Client: A glutamine on one of the target's helices lies right under the binder's first helix. The target is a DUF6972 domain-containing protein from Cyanophyceae, and the design is a 69-residue minibinder.

The target sequence is: MPLEDGDKRKPPRGLNLAERHVQKHLPDTPQMLKLLKEDGKAHVFNDLQTLLEVTEALFESGEFVGTVRGHERYGMYFDRAIGYRIDLEGTRLPLYFAEMKIIKGEYHVIPRTKPSEVI

The starting binder is: QESEAEERISLLIRLAVAAYRDYKRQLEEARRAGQLTPETRAEIQARFQRELQRLQEQFAAIFAELLQQ

A model of the two together, with the target as the first chain:
Amino acid sequence: MPLEDGDKRKPPRGLNLAERHVQKHLPDTPQMLKLLKEDGKAHVFNDLQTLLEVTEALFESGEFVGTVRGHERYGMYFDRAIGYRIDLEGTRLPLYFAEMKIIKGEYHVIPRTKPSEVI
Amino acid sequence: QESEAEERISLLIRLAVAAYRDYKRQLEEARRAGQLTPETRAEIQARFQRELQRLQEQFAAIFAELLQQ
Repeated sequence: MPLEDGDKRKPPRGLNLAERHVQKHLPDTPQMLKLLKEDGKAHVFNDLQTLLEVTEALFESGEFVGTVRGHERYGMYFDRAIGYRIDLEGTRLPLYFAEMKIIKGEYHVIPRTKPSEVI
Repeated sequence: QESEAEERISLLIRLAVAAYRDYKRQLEEARRAGQLTPETRAEIQARFQRELQRLQEQFAAIFAELLQQ
């Protein structure tokens, strides 16, 4: 239905990255290590370049997945692992999904196993 | 110390985003000018890769400092 433009909406352009929120999704940052200690696991992109490329892909091709606690989310799967989940034992699970979350005019990018649940 | 590391990491991420945006802008400008050849594309990409490598080295330096504490 063409009148459901919201179902085909694209992430808004011109937003700034929430750098403070994305740090925990880069390997070996203090914020990643804190999550690993506190939650027993952390989800990270493979490296900084992967974060940048995934972000570009999300702006170009991310599909609106819904609004969670008032924050719009856009997501997509990738044909190869873009990151991993690491646990306290150092075991890595490859991640093939990423999500962009829009919070108060900033964007945050999160590697995930699957789309977040919409509430 | 942790607050300083967080601020330095945030700055590096901001610089990486800016470098990536500049790289994309250079490609588009070259394309619009009819000057996007394999050679100019490779040169623009190489500039970005050098800046990204420099930033990644600064990340490694921060992590090394934290391990000493």

How do they meet?

Consultant: The structures and binding outcomes here are all computer predictions, with nothing measured. That glutamine is target Q23, which meets binder E6, I9, S10 and I13. Helix 1 continues across target L48, L52 and E56, while helix 2 reaches target L48, Q49, D28 and T29. Each round mutates the best design so far, the reference, and is compared with it.

Client: What does L52A, in binder helix 2, do?

Consultant: It comes out far behind in the prediction. The binder's leucine rests against target L48 and Q49, and with alanine there is no reliable placement of the binder. A lone methyl group probably leaves too little nonpolar contact here.

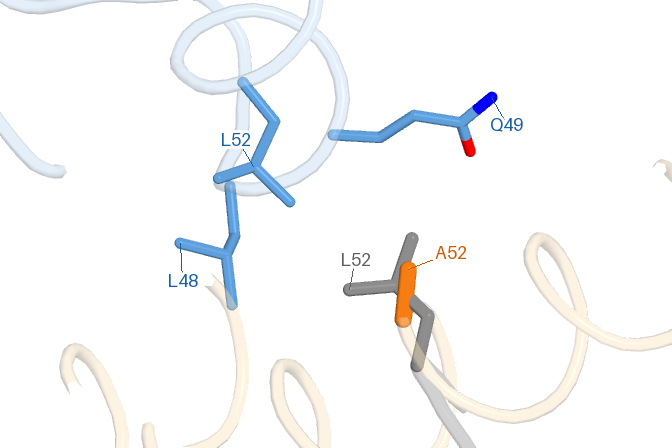
Binder L52A is shown with the old side chain in gray, the new one in orange and target L48, Q49 and L52 in blue. Only one of the repeated predictions is pictured each time, with dashes for its possible hydrogen bonds; the text counts only contacts that most of the models share.

Client: And A16G in helix 1, together with L52Q?

Consultant: The prediction puts the pair far behind. Binder A16 and L52 both touch target L48 in the reference, but the variant's position is uncertain. Glycine can loosen a helix, and glutamine brings a polar amide to a greasy patch, so either could be responsible.

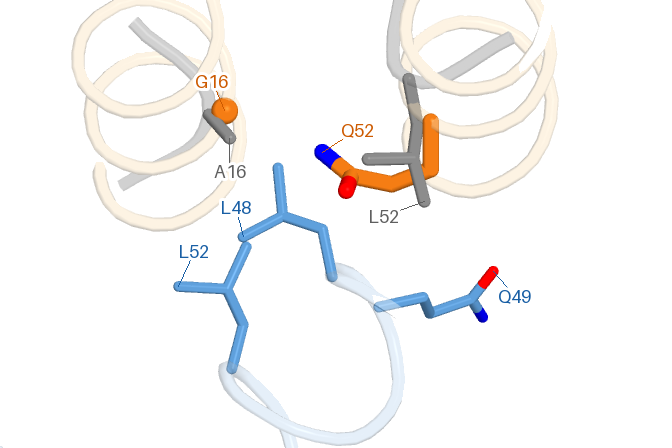
Binder L52Q and A16G appear beside target L48, Q49 and L52.

Client: How about E6F in helix 1 with Q49M in helix 2?

Consultant: That comes out behind. Binder F6 keeps the backbone hydrogen bond to target Q23 and leans on target R20, Q23 and Q31, while binder M49 makes fuller contact with target Q49. The added contacts don't explain the setback, though removing a negative charge near target R20 may matter.

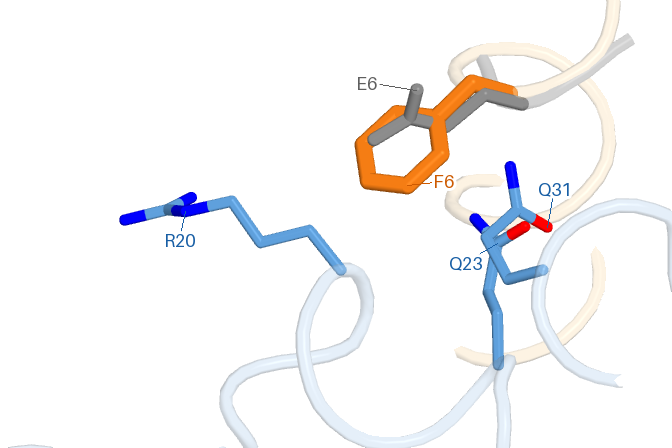
Binder E6F is drawn with target R20, Q23 and Q31.

Client: What happens with I13R, in helix 1?

Consultant: It falls far behind in the prediction. Binder I13 nestles among target E19, V22, Q23 and L26, whereas the arginine variant has no dependable docked position. A long, charged side chain seems ill suited to this partly hydrophobic spot, even with a glutamate nearby.

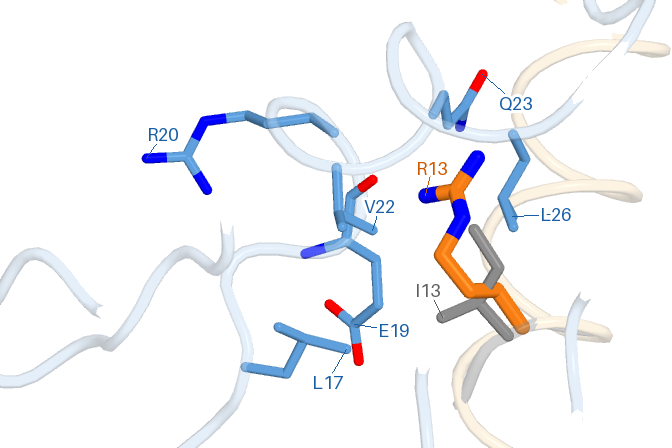
Binder I13R, laid onto the earlier design's pose, is shown near target E19, V22, Q23 and L26.

Client: And R21F, farther along that helix?

Consultant: This one comes out behind. Binder R21 donates a hydrogen bond to the backbone of target L15. Phenylalanine cannot, and only grazes target Y107, which is probably a poor exchange.

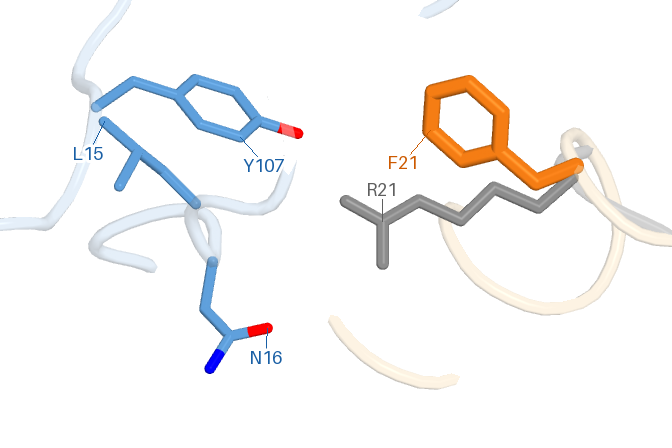
Binder R21F appears with target L15, N16 and Y107.

Client: What about Q49H and L52Y, both in helix 2?

Consultant: Together they land behind in the prediction. Binder Y52 keeps the contacts with target L48 and Q49 and hydrogen-bonds to the latter's backbone. However, binder position 49 loses its faint contact, and binder A16 parts from target L52. The larger ring may push the surfaces apart, but the mutations aren't separated.

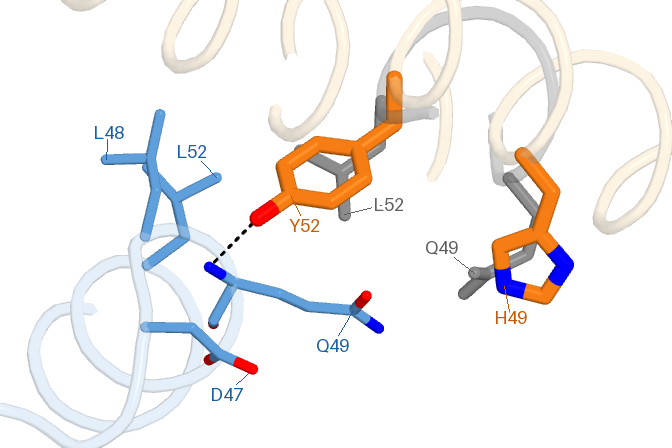
Binder L52Y and Q49H are shown with target D47, L48, Q49 and L52.

Client: How does L52Q fare alone?

Consultant: It comes out far behind, so it needs no help from A16G to do harm. The glutamine merely brushes target Q49 and L52, and the leucine's packing against target L48 is gone. The starting design appears to depend on that hydrophobic contact.

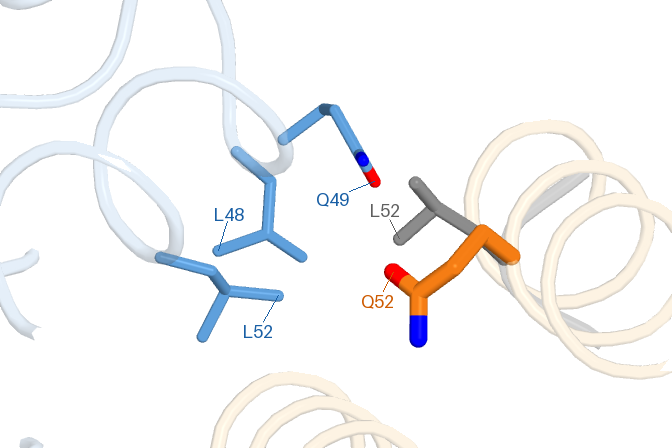
Binder L52Q is drawn beside target L48, Q49 and L52.

Client: And A16G with Y20H, in helix 1?

Consultant: They come out behind, leaving the starting design as the reference. Binder H20 meets target L52 and E56 as the tyrosine does, but G16 hardly reaches target L48 and L52, and binder R21 loses its hydrogen bond. Less nonpolar surface or a floppier helix could account for it.

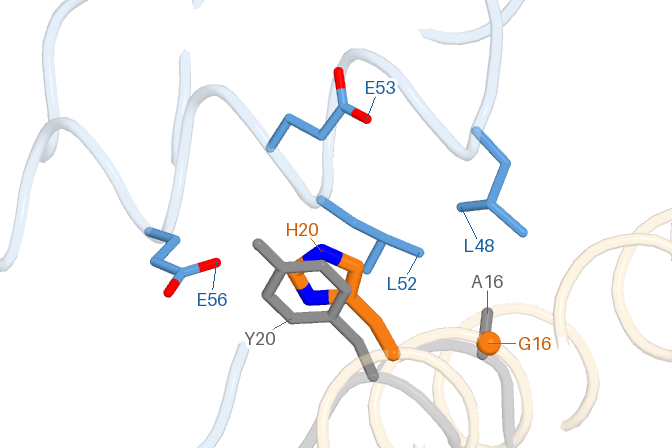
Binder Y20H and A16G appear with target L48, L52, E53 and E56.

Client: What does Q45Y do in combination with L52A, in helix 2?

Consultant: The pair comes out ahead in the prediction and becomes the reference. Binder Q45 has no lasting contact, whereas Y45 hydrogen-bonds to target Q49 and E53. Binder A52 only skims target Q49, but binder F48 now presses on that residue, and binder Q56 meets target D47 and bonds to the backbone of target L48. Binder R21 loses its bond to target L15, and binder F63 its contact with target T29.

Since L52A alone is far behind, the tyrosine earns the credit for the recovery, probably by reaching new polar partners. Whether it needs the small alanine nearby is untested.

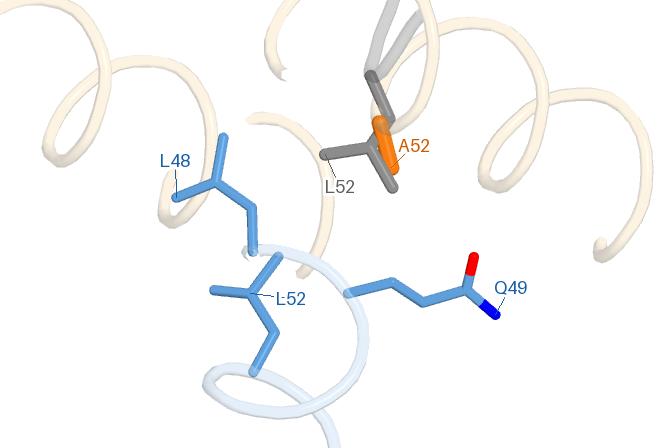
Binder L52A is shown against target L48, Q49 and L52.

Client: From that reference, what about Q56F in helix 2?

Consultant: The prediction places it far behind, with no trustworthy binding arrangement. Binder Q56 lies against target D47 and L48 and hydrogen-bonds to the L48 backbone. A phenyl ring cannot supply that bond and may also be too bulky.

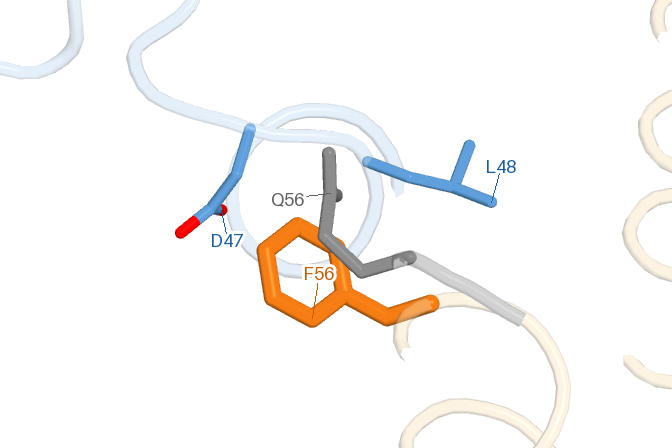
Binder Q56F is drawn with target D47 and L48.

Client: And L66Y, near the end of helix 2?

Consultant: It comes out ahead and is carried forward. Both side chains sit against target P30, but with tyrosine present, binder F63 also gains contact with target T29 and P30. Aromatic rings often stack well on proline, which may settle this end of the helix.

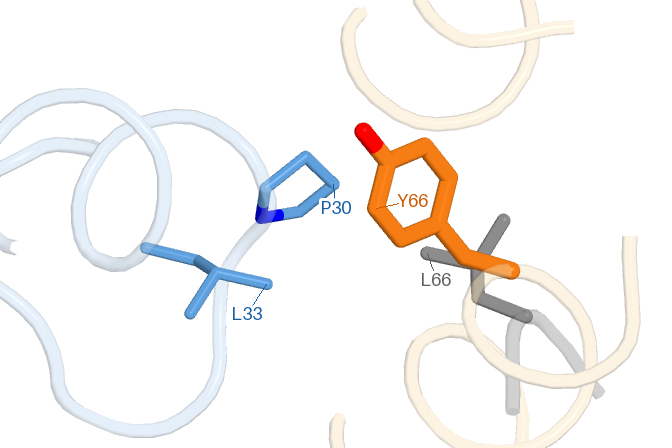
Binder L66Y appears beside target P30 and L33.

Client: What comes of L55M with Y66V, in the same helix?

Consultant: That variant ends up far behind in the prediction. Binder position 55 still scarcely reaches target L48, and V66 still touches target P30, so the contacts offer little explanation. Losing the broad ring is a plausible cause, but methionine may contribute.

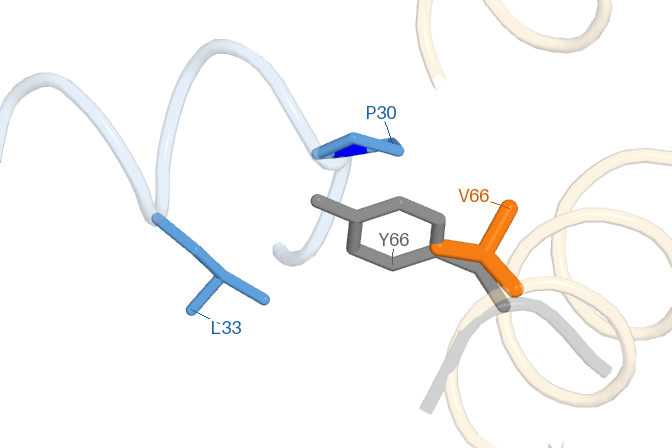
Binder Y66V is shown with target P30 and L33.

Client: And A52M with Y66E?

Consultant: These also come out far behind. Binder M52 spreads over target L48, Q49 and L52, and binder V17, Y20 and Q49 gain contacts. Yet binder Y45 loses its bond to target E53, binder A16 and F48 leave target L52, and E66 hardly meets target P30. Crowding by methionine, a charge beside the proline, or both may outweigh the gains.

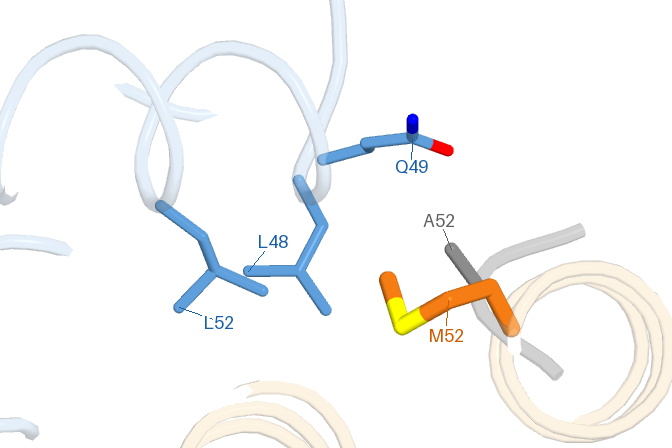
Binder A52M is drawn among target L48, Q49 and L52.

Client: How do Y20F in helix 1 and F63V in helix 2 fare?

Consultant: They come out ahead in the prediction, and both join the reference. Binder F20 keeps target L52 and E56 without the hydroxyl, while V63 keeps target D28 and T29 but releases P30. Binder E2, F59 and Y66 pick up target P30, P27 and L33 respectively, and binder I9 leaves P30. The smaller valine may let its neighbors settle closer, though neither mutation can be credited alone.

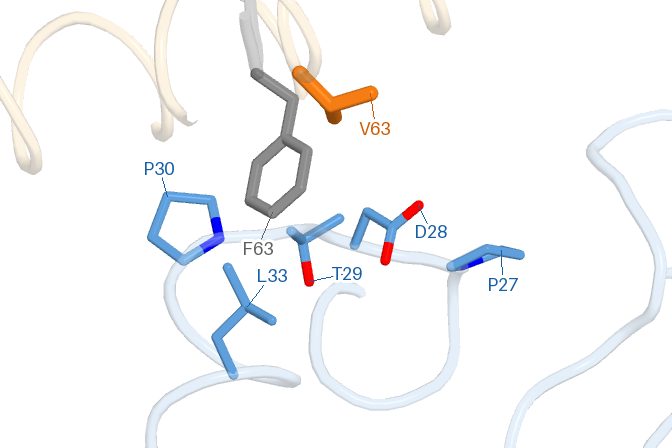
Binder F63V appears with target P27, D28, T29, P30 and L33.

Client: What about Q56G and L67F, in helix 2?

Consultant: They come out about level, so the reference stays. Glycine gives up the bond to the backbone of target L48, and binder position 67 moves from target D28 to P30. The binder shifts, with its I13, A16 and V17 gaining contacts as E2, E6 and I9 lose some. Those changes may roughly cancel.

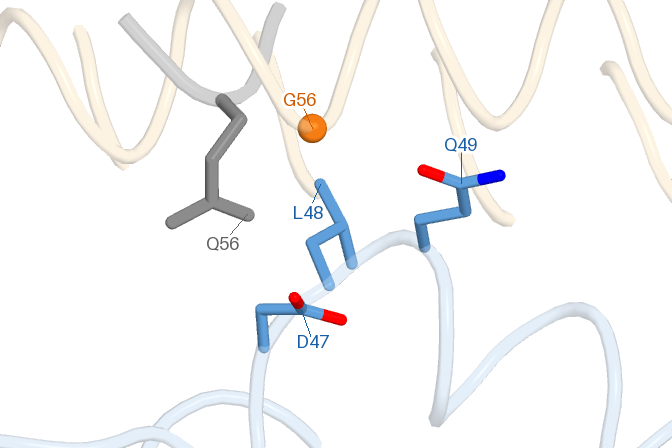
Binder Q56G is shown near target D47, L48 and Q49.

Client: And E6Q in helix 1 with F59W in helix 2?

Consultant: The prediction leaves them far behind. Binder Q6 keeps the backbone bond to target Q23 and touches target P30 and Q31, but cannot form the glutamate's salt bridge with target R20. Binder W59 trades target P27 for L48, while binder Q56 and V63 lose target D47 and T29 respectively. The lost charge and the larger ring are both plausible causes.

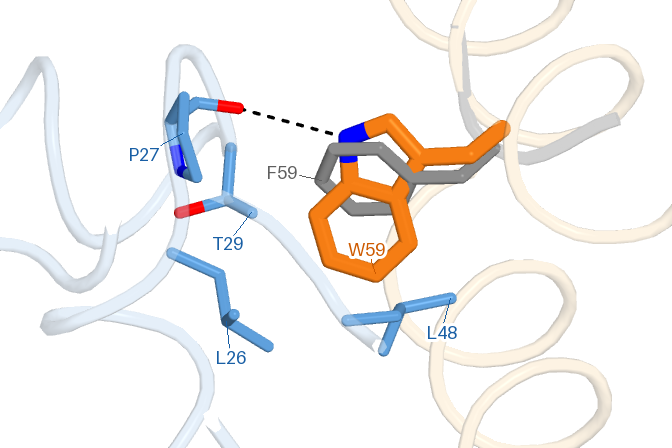
Binder F59W is drawn with target L26, P27, T29 and L48.

Client: Which design is best overall?

Consultant: The one carrying Y20F, Q45Y, L52A, F63V and L66Y. It comes out far ahead of the start in the prediction, with a confidently modelled interface.

Its sequence is: QESEAEERISLLIRLAVAAFRDYKRQLEEARRAGQLTPETRAEIYARFQREAQRLQEQFAAIVAEYLQQ

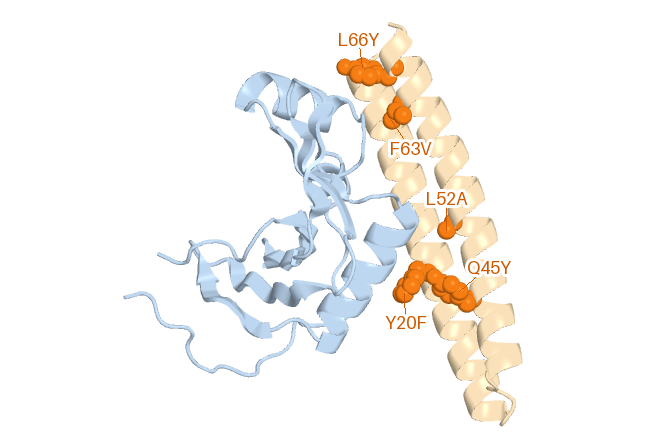
The whole final complex shows the target in pale blue and the binder in pale orange, with side chains that differ from the start as orange spheres.

Client: So what does this target want from a binder?

Consultant: On helix 1, the predictions favor hydrophobic I13 against target V22 and L26, with small A16 and aromatic F20 over target L52. Polar residues flank them: binder S10 bonds to target Q23, and binder E6 and K24 pair with target R20 and E56, though none of these polar residues is tested alone.

On helix 2, they favor Y45 bonding to target Q49 and E53, and an aromatic Y66 on target P30. Between them, binder Q56 reaches the backbone of target L48, while binder F59 and V63 cover the target loop from L26 to T29. Binder position 52 depends on context: leucine does best of those tried without Y45, but alanine serves alongside it.

The predictions disfavor arginine at binder position 13, phenylalanine at 56 and, in the starting design, phenylalanine at 21 or glutamine at 52. Paired mutations also warn, less firmly, against glycine at 16, tryptophan at 59, and giving up the charge at 6 or the ring at 66.